Target, a HigA2-like helix-turn-helix domain-containing protein from Pseudomonadota: MIEIEEGSKNVYADLGMADAGDMILKAQLVTKIGELIERRKWSKPQVADALDIPQSELSHILCGHFRSMSKAKMLDYLTKLEET

Starting binder, an antibody Fv: VH: EVQLQESGPSLVKPSQTLSLTCSVTGDSVPKRLWSWIRKFPGNKLEYMGYITLIGYTFYHPSLKSRISITRDTSKNQHYLQLSSVTTEDTATYYCANTARGYWGEGTLVTVSA VL: DIVLTQSPATLSVTPGDSVSLSCRASQSVLLFLHWYQQKSHESPRLLIKYEYYLQSGIPSRFSGSGSGTDFTLSINSVETEDFGMYFCQQSMTFPYTFGGGTKLEIK

The predicted pose of the binder on its target:
């Protein structure tokens, strides 16, 4: 399991975070990225190549470190994955 | 500029196999996901399935027993085969990469005795 | 399968009118809802991706919004070239599905 399931709850609001709504959407987008990778049986090197990023950066994002990453960037990644 | 072009017969008899070719220019077939979509009379669209860059295929459950999507990287083409067709398979067939908004011109295939 | 229900089936307007087209999903598709235009004898044309991202070359009079299950395509001041069919499509869950379409026609 690459990431924590964040589902329909906003744990970030429960912790009083100022950007809670933004964070739950980002968590949902990262979950979708993970599901796409698993369904299509991609390896981390294949995904990193498709996204044109280092494998270490991919692992960082999938482990839940995506707060500074914009939604637009996440959707750009999803586009690249959905076209390959 | 990426261009997709469908080719194949416009008339197919019931029980035969429908075979279509998508020729791609301006992009590399083995680097992308390629899909087939059809539009029935009455404007209903159905996403039939796709083949990924590593060659895995995913098919609409209602077509799973009759559909095959393949590719030939040396010709930069991908293909649709739909076996055991009936008149209900009459539709305009498109090859596409929907994530990038690339669509072929579409080809009408009529299934008739 | 996720069912996308588009309404109205037909929308008759005069150029210059502003319109909204509805697409409702049978379950949440998050932002994975896309809008296409298809004119007679043409291929589908991607207008909006991921609910509200306007595609390159598409006029700014088109916009999209949504709530995960209820989505709207808006056209501010319809022009004569806008008449045709409009389809929504979801990419949240395979098999990917299309709505039944809305025909935008003159008057």
């Amino acid at each position: 399991m690459i990431e924590i399931e964040e589902g329909s709850k906003n744990v970030y609001a429960d912790l009083g975070m100022a950007d809670a709504g933004d964070m739950i959407l980002k968590a949902q987008l990262v979950t979708k990225i993970g599901e796409l990778i698993e369904r299509r049986k991609w390896s981390k090197p294949q995904v990193a190549d498709a996204l044109d990023i280092p494998q270490s950066e991919l692992s960082h994002i999938l482990c839940g470190h995506f707060r500074s990453m914009s939604k637009a960037k996440m959707l750009d990644y999803l586009t690249k994955l959905e076209e390959t | 500029e990426v261009q997709l072009q469908e080719s194949g017969p416009s008339l197919v008899k019931p029980s035969q196999t429908l075979s279509l070719t998508c020729s791609v220019t301006g992009d590399s077939v083995p680097k992308r996901l390629w899909s087939w979509i059809r539009k029935f009379p009455g404007n209903k669209l159905e996403y039939m399935g796709y083949i990924t860059l590593i060659g895995y295929t995913f098919y609409h459950p209602s077509l799973k027993s009759r559909i095959s999507i393949t590719r030939d990287t040396s010709k930069n083409q991908h293909y649709l085969q739909l076996s055991s067709v009936t008149t209900e398979d009459t539709a305009t067939y498109y090859c596409a990469n929907t994530a990038r908004g690339y669509w072929g011109e579409g080809t009408l295939v009529t299934v008739s005795a | 399968d996720i069912v996308l229900t588009q309404s109205p089936a037909t929308l008759s307007v005069t150029p210059g009118d502003s319109v909204s087209l509805s697409c409702r999903a049978s379950q949440s598709v998050l932002l994975f809802l896309h809008w296409y235009q298809q004119k007679s004898h043409e291929s589908p044309r991607l207008l909006i991706k991921y609910e509200y991202y306007l595609q390159s070359g598409i006029p700014s009079r088109f916009s999209g919004s949504g709530s995960g299950t209820d989505f709207t395509l808006s056209i501010n001041s319809v022009e004569t070239e806008d008449f045709g069919m409009y389809f929504c499509q979801q990419s949240m869950t395979f098999p990917y599905t299309f709505g039944g379409g809305t025909k935008l026609e003159i008057k």

Binder residues are marked HC (heavy chain) or LC (light chain) and numbered sequentially along each chain; residues without a chain label belong to the target. In the starting complex, the HC loops meet the target's R39 to W42 stretch and its terminal E82, E83 and T84. The LC lies against two helices, one bearing L25, Q28, L29 and K32, the other L75, L78 and T79. No binder here has been made or tested; all structures and binding effects are predicted.

Applied to the starting binder, which is the initial working design, HC Y56->N + LC Y96->L is predicted to be binding-neutral. In CDR-H2, HC N56 trades packing against target K41 for a hydrogen bond to the R40 backbone. In CDR-L3, LC L96 cannot make the tyrosine's hydrogen bond to R40, and HC Y50 stops packing there too. The new bond may offset these losses. Neither swap is kept.

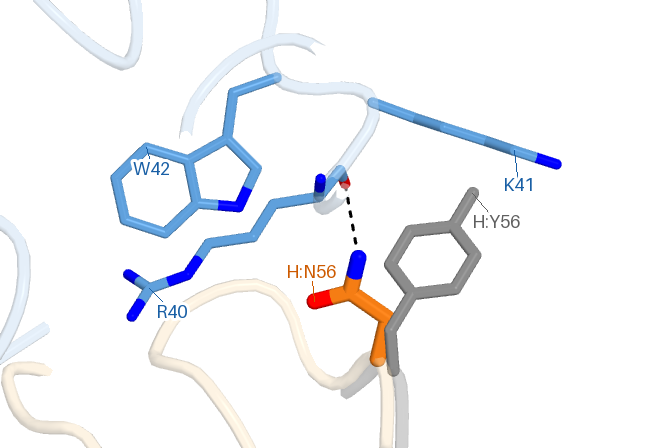
HC Y56->N beside target R40, K41 and W42, with the old side chain gray, the new one orange and target residues blue. In every panel, a dashed line is a polar contact in that particular model; the text counts only contacts that most of the models share.

HC L33->D + LC Y50->F has a large predicted consequence for complex formation: a loss. The mutant cannot be placed reliably on the target, so only the old contacts offer clues. HC L33, in CDR-H1, packs against T84 and bonds backbone to backbone with E83; aspartate would bring negative charge to an already acidic terminus. LC Y50, in CDR-L2, hydrogen-bonds to T79 and E82, and phenylalanine lacks its hydroxyl. Either swap could be responsible, and both are dropped.

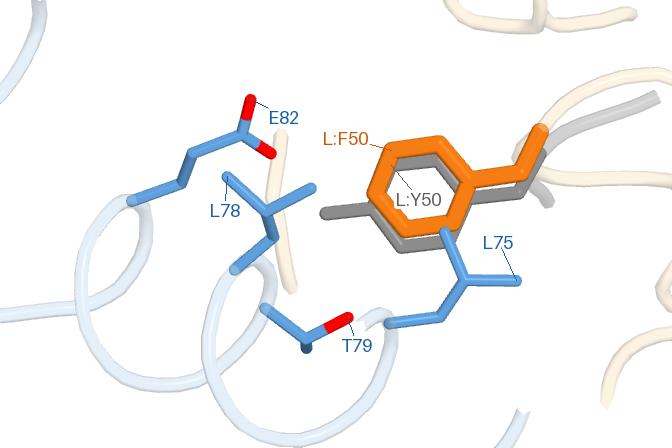
LC Y50->F with target L75, L78, T79 and E82.

Scoring HC T52->D + HC R100->L + LC L31->I suggests better binding. HC D52, in CDR-H2, still packs against R40, whose positive charge should suit a carboxylate, and adds packing and a hydrogen bond with W42. Nearby, HC I54 picks up Q46 and HC Y56 picks up W42, although HC Y50 loosens from R40. In CDR-H3, HC L100 gives up the salt bridge to E83 but stays against that residue. In CDR-L1, LC I31 extends its hydrophobic contact from L25 to L29. The individual contributions are unresolved, and all three swaps enter the working design.

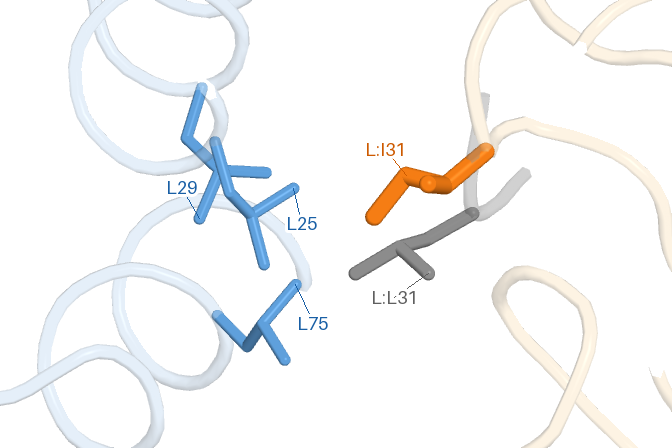
LC L31->I with target L25, L29 and L75.

Introducing HC N97->L + HC A99->M lowers the predicted affinity. The amide of HC N97 hydrogen-bonds to the E83 backbone, whereas leucine makes no lasting contact. HC A99 fits against both E82 and E83, but the longer methionine retains only E82. New packing of HC L33 on E83 apparently does not compensate. This part of CDR-H3 may need a polar group and little bulk, and the swaps are discarded.

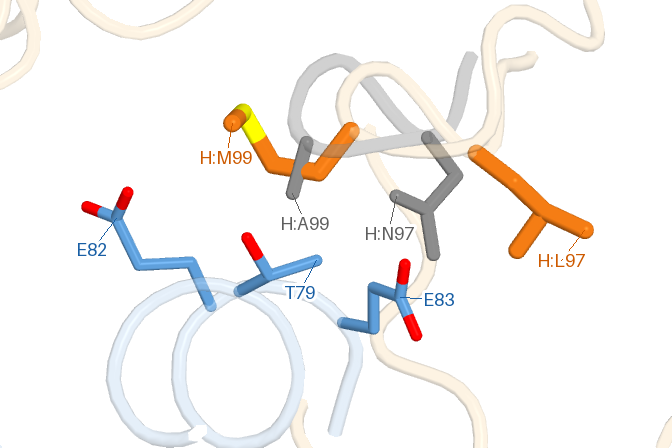
HC A99->M and HC N97->L with target T79, E82 and E83.

Applied to the working design, HC Y50->L + HC L53->T + LC Y52->T is predicted to disfavor binding. HC T53, in CDR-H2, loses packing on W42 but keeps its hold on T84 and adds a hydrogen bond to that residue's backbone. The two tyrosines only graze the target, HC Y50 at R40 and LC Y52 at L25, and their replacements fall out of contact. The rings may support the binding loops, but the contacts do not identify the cause. The working design is unchanged.

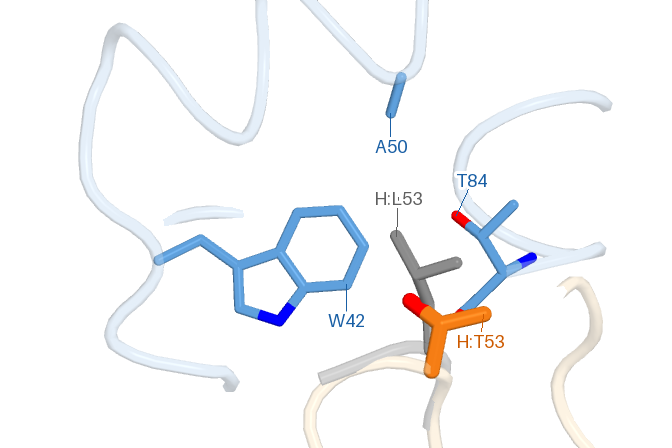
HC L53->T with target W42, A50 and T84.

For HC Y50->F + HC N97->Q, the computed effect on complex formation is essentially nil. HC F50 skims R40 as the tyrosine does, so the hydroxyl appears dispensable. HC Q97 preserves the amide and hydrogen-bonds to the backbones of both E82 and E83. Set beside the leucine mutant, this suggests that the hydrogen-bonding group matters more than side-chain length. The mutant is not adopted.

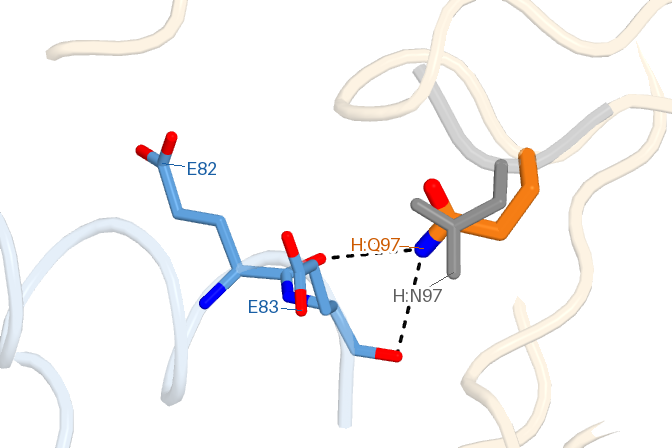
HC N97->Q with target E82 and E83.

Scoring HC D52->A + LC I31->V + LC Y52->L points to poorer binding. Alanine forfeits the hydrogen bond to W42 and the packing on R40 and W42, while the contacts of HC I54 with Q46 and HC Y56 with W42 also vanish. Both appeared along with HC D52, which may therefore position the whole loop. LC V31 keeps L25 but exchanges L29 for the polar Q28, and LC L52 makes no stable contact. None of the swaps is retained.

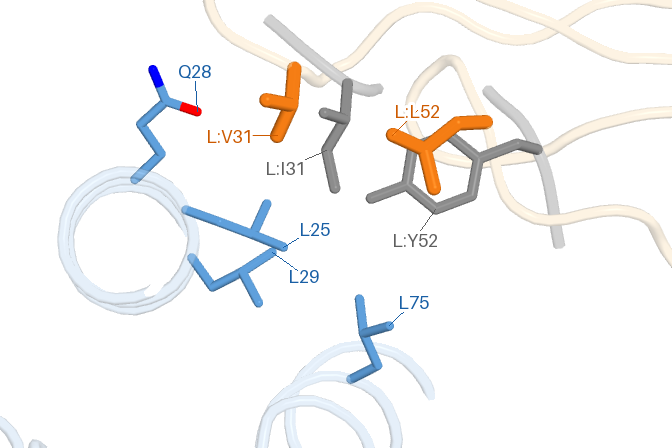
LC I31->V and LC Y52->L with target L25, Q28, L29 and L75.

Introducing HC D52->W + HC A99->H sharply reduces the predicted affinity. No dependable bound arrangement emerges. Both swaps put rings where small side chains meet the target, HC D52 against R40 and W42 and HC A99 against E82 and E83. Crowding is a plausible cause, compounded by removal of the carboxylate, and the mutant is set aside.

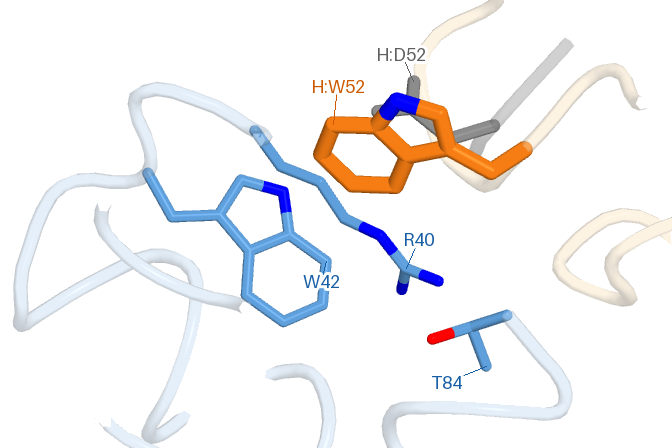
HC D52->W with target R40, W42 and T84.

In the working design, LC L30->N + LC Y50->V is computed to be binding-neutral. LC N30, in CDR-L1, rests against Q28 as leucine does. LC V50 keeps the hydrophobic contact with L75 but loses packing on L78 and E82 and the hydrogen bonds to T79 and E82. The contacts do not explain this tolerance, but it argues against blaming the missing hydroxyl alone for the earlier LC Y50->F mutant's result. Neither swap is carried forward.

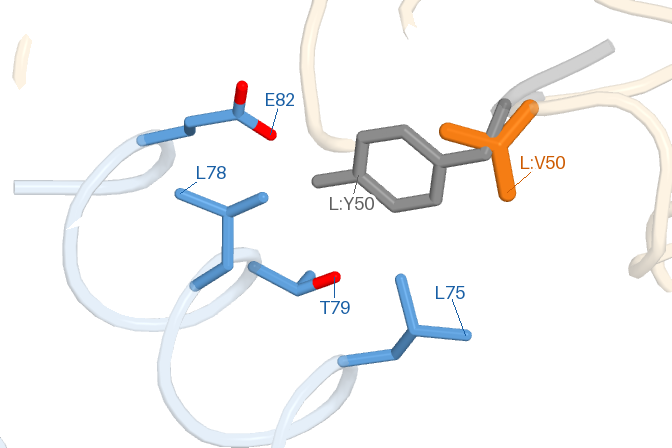
LC Y50->V with target L75, L78, T79 and E82.

The predicted consequence of LC Y50->W + LC M92->L + LC Y96->W for complex formation is a loss. LC W50 covers L75 and L78 without hydrogen-bonding to T79 or E82, and LC F32 loses L78, although LC K49 gains a salt bridge to E82. In CDR-L3, LC L92 retains its backbone hydrogen bond to K32, and LC W96 only brushes K32 and R39. Since valine is tolerated at LC 50 without the tyrosine's bonds, the added bulk may be the problem. All three swaps are dropped.

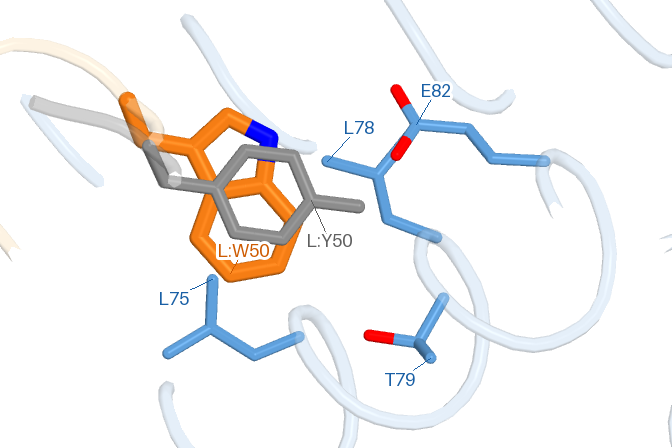
LC Y50->W with target L75, L78, T79 and E82.

Scoring HC L100->K + LC I31->L suggests unchanged binding. Lysine restores a salt bridge to E83. LC L31 keeps L29 and exchanges L25 for L75, while the backbone hydrogen bond from LC S91 to K32 disappears. The changes may cancel, or a solvent-exposed charge pair may be worth little here. The working design keeps HC L100 and LC I31.

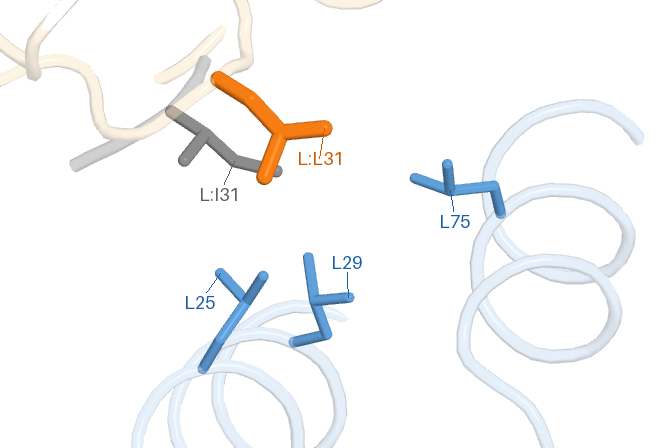
LC I31->L with target L25, L29 and L75.

Introducing HC F58->W + LC S91->Y leaves the predicted affinity about the same. HC W58 loses the phenylalanine's packing on R39 and R40, but LC F94 now packs on R39, perhaps in compensation. LC Y91 still hydrogen-bonds to K32 through its backbone, an interaction that needs no particular side chain. The swaps are not kept.

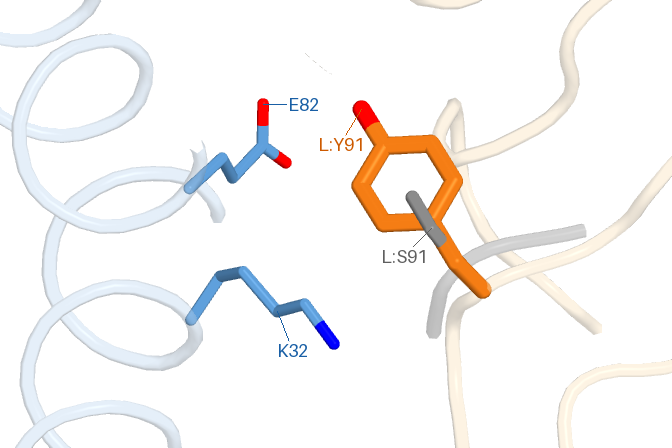
LC S91->Y with target K32 and E82, the old binder overlaid on the new pose.

Applied to the working design, HC I54->L + LC F94->Y is predicted to favor binding. HC L54 packs on W42 and Q46, as isoleucine does, though its different branching may fit better. In CDR-L3, LC Y94 turns a glancing contact with R39 into full packing; an aromatic ring with a polar edge is a natural partner for arginine. This is the more visible change, but neither swap is isolated. Both join the working design.

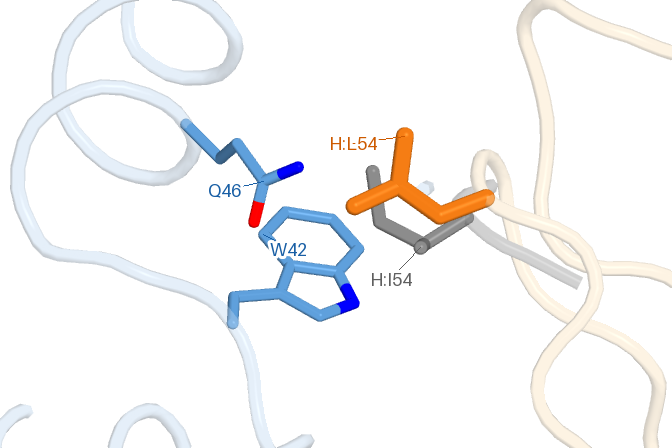
HC I54->L with target W42 and Q46.

For HC Y50->L + LC Y96->N, the modelled effect on complex formation is unfavorable. The tyrosines lie only lightly against R40 and E82, respectively, and neither replacement stays in contact. HC F58 gains packing on R39, but LC Y50 loses its hydrogen bond to T79. Both swapped positions lie near the HC–LC junction, so the effect may be indirect. As in the earlier mutant with HC L50, removing that ring accompanies a predicted loss, and the swaps are discarded.

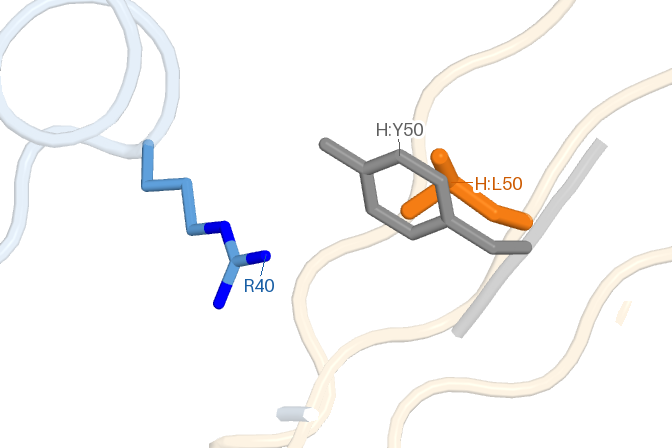
HC Y50->L with target R40.

Scoring HC L53->S + LC F32->L indicates better binding. HC S53 gives up W42, retains its packing and backbone pairing with T84, and adds a hydrogen bond to the T84 backbone. Threonine does the same, so that mutant's predicted loss may stem from its accompanying swaps. In CDR-L1, LC L32 keeps K32 but releases L29 and L78. HC Y56 gains packing on K41, the hydrogen bond to E82 passes from LC Y50 to LC Y96, and LC S91 loses its bond to K32. The smaller side chains may let the binder settle differently. Both swaps are carried forward.

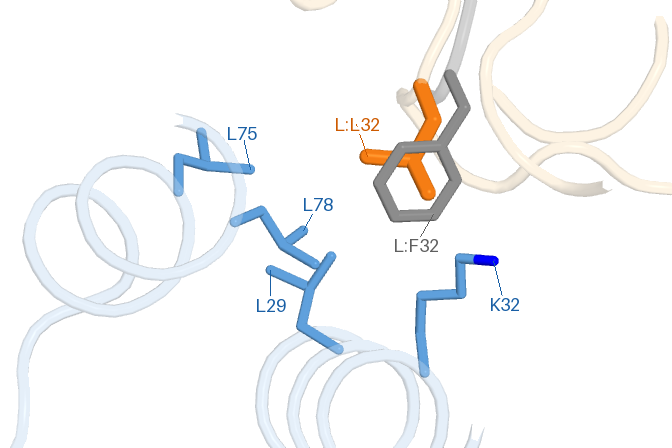
LC F32->L with target L29, K32, L75 and L78.

Introducing HC Y50->D + LC Y50->S lowers the expected affinity. HC D50 forms no lasting contact despite the nearby R40, so opposite charge alone seems insufficient. LC S50 still touches L75 but loses the hydrogen bond to T79. Valine also lacks that bond and is tolerated, which points instead to reduced hydrophobic cover on L75 or to removal of the HC ring. The working design stands.

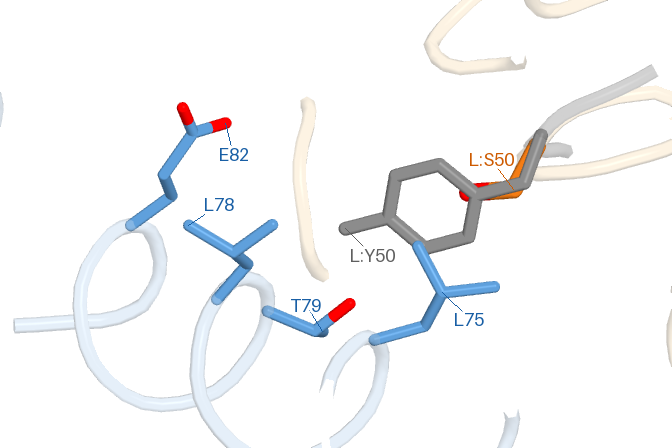
LC Y50->S with target L75, L78, T79 and E82.

Applied to the working design, HC Y50->Q + HC D52->S is computed to disfavor binding. HC Q50 remains at the fringe of R40. HC D52 packs on R40 and W42, with a salt bridge to the former and a hydrogen bond to the latter; serine loses all of this and merely grazes T84. HC Y56 again releases W42. Gains by LC S91 at K32, LC Y94 at R40 and LC Y96 at E82 apparently fall short, and neither swap is kept.

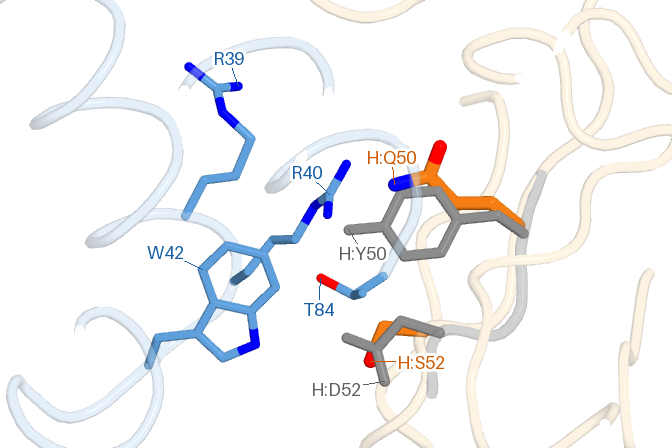
HC D52->S and HC Y50->Q with target R39, R40, W42 and T84.

The best design carries HC T52->D + HC L53->S + HC I54->L + HC R100->L + LC L31->I + LC F32->L + LC F94->Y. It is predicted to bind far better than the starting binder, with a confidently modelled interface.

Final sequence: VH: EVQLQESGPSLVKPSQTLSLTCSVTGDSVPKRLWSWIRKFPGNKLEYMGYIDSLGYTFYHPSLKSRISITRDTSKNQHYLQLSSVTTEDTATYYCANTALGYWGEGTLVTVSA VL: DIVLTQSPATLSVTPGDSVSLSCRASQSVLILLHWYQQKSHESPRLLIKYEYYLQSGIPSRFSGSGSGTDFTLSINSVETEDFGMYFCQQSMTYPYTFGGGTKLEIK

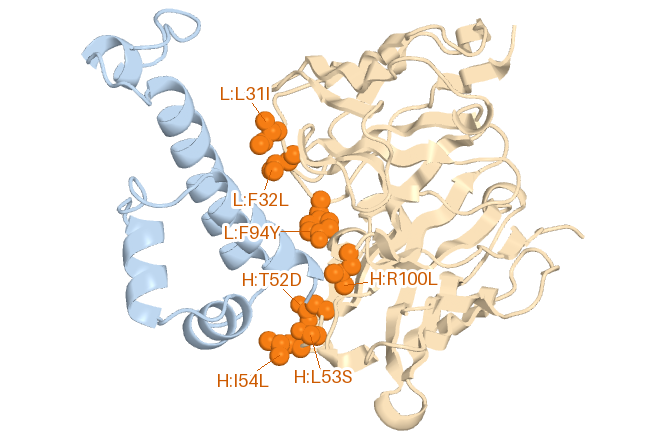
The whole final complex, with the target pale blue, the binder pale orange and side chains that differ from the start as orange spheres.

Because the swaps come in groups, preferences at single positions remain inferences. Around target R40 and W42, the predictions favor aspartate at HC 52, supported by leucine at HC 54 and tyrosine at HC 56, with LC Y94 against R39. At the acidic terminus, they favor keeping the HC R32 salt bridge to E83, hydrophobic HC L33 and small, polar HC S53 against T84, an amide at HC 97 and alanine at HC 99. HC 100 needs no positive charge. On the helices, they favor hydrophobic cover of L75 by LC I31, LC Y50 and LC Y53, with LC L32 against K32 and tyrosine hydrogen bonds from LC 50 to T79 and LC 96 to E82.

The predictions argue against replacing HC D52, enlarging HC A99, putting aspartate at HC 33 or leucine at HC 97, and using tryptophan or serine at LC 50; phenylalanine there remains suspect. They also favor an aromatic ring at HC 50: although it makes little target contact, every mutant lacking it is predicted to bind less well.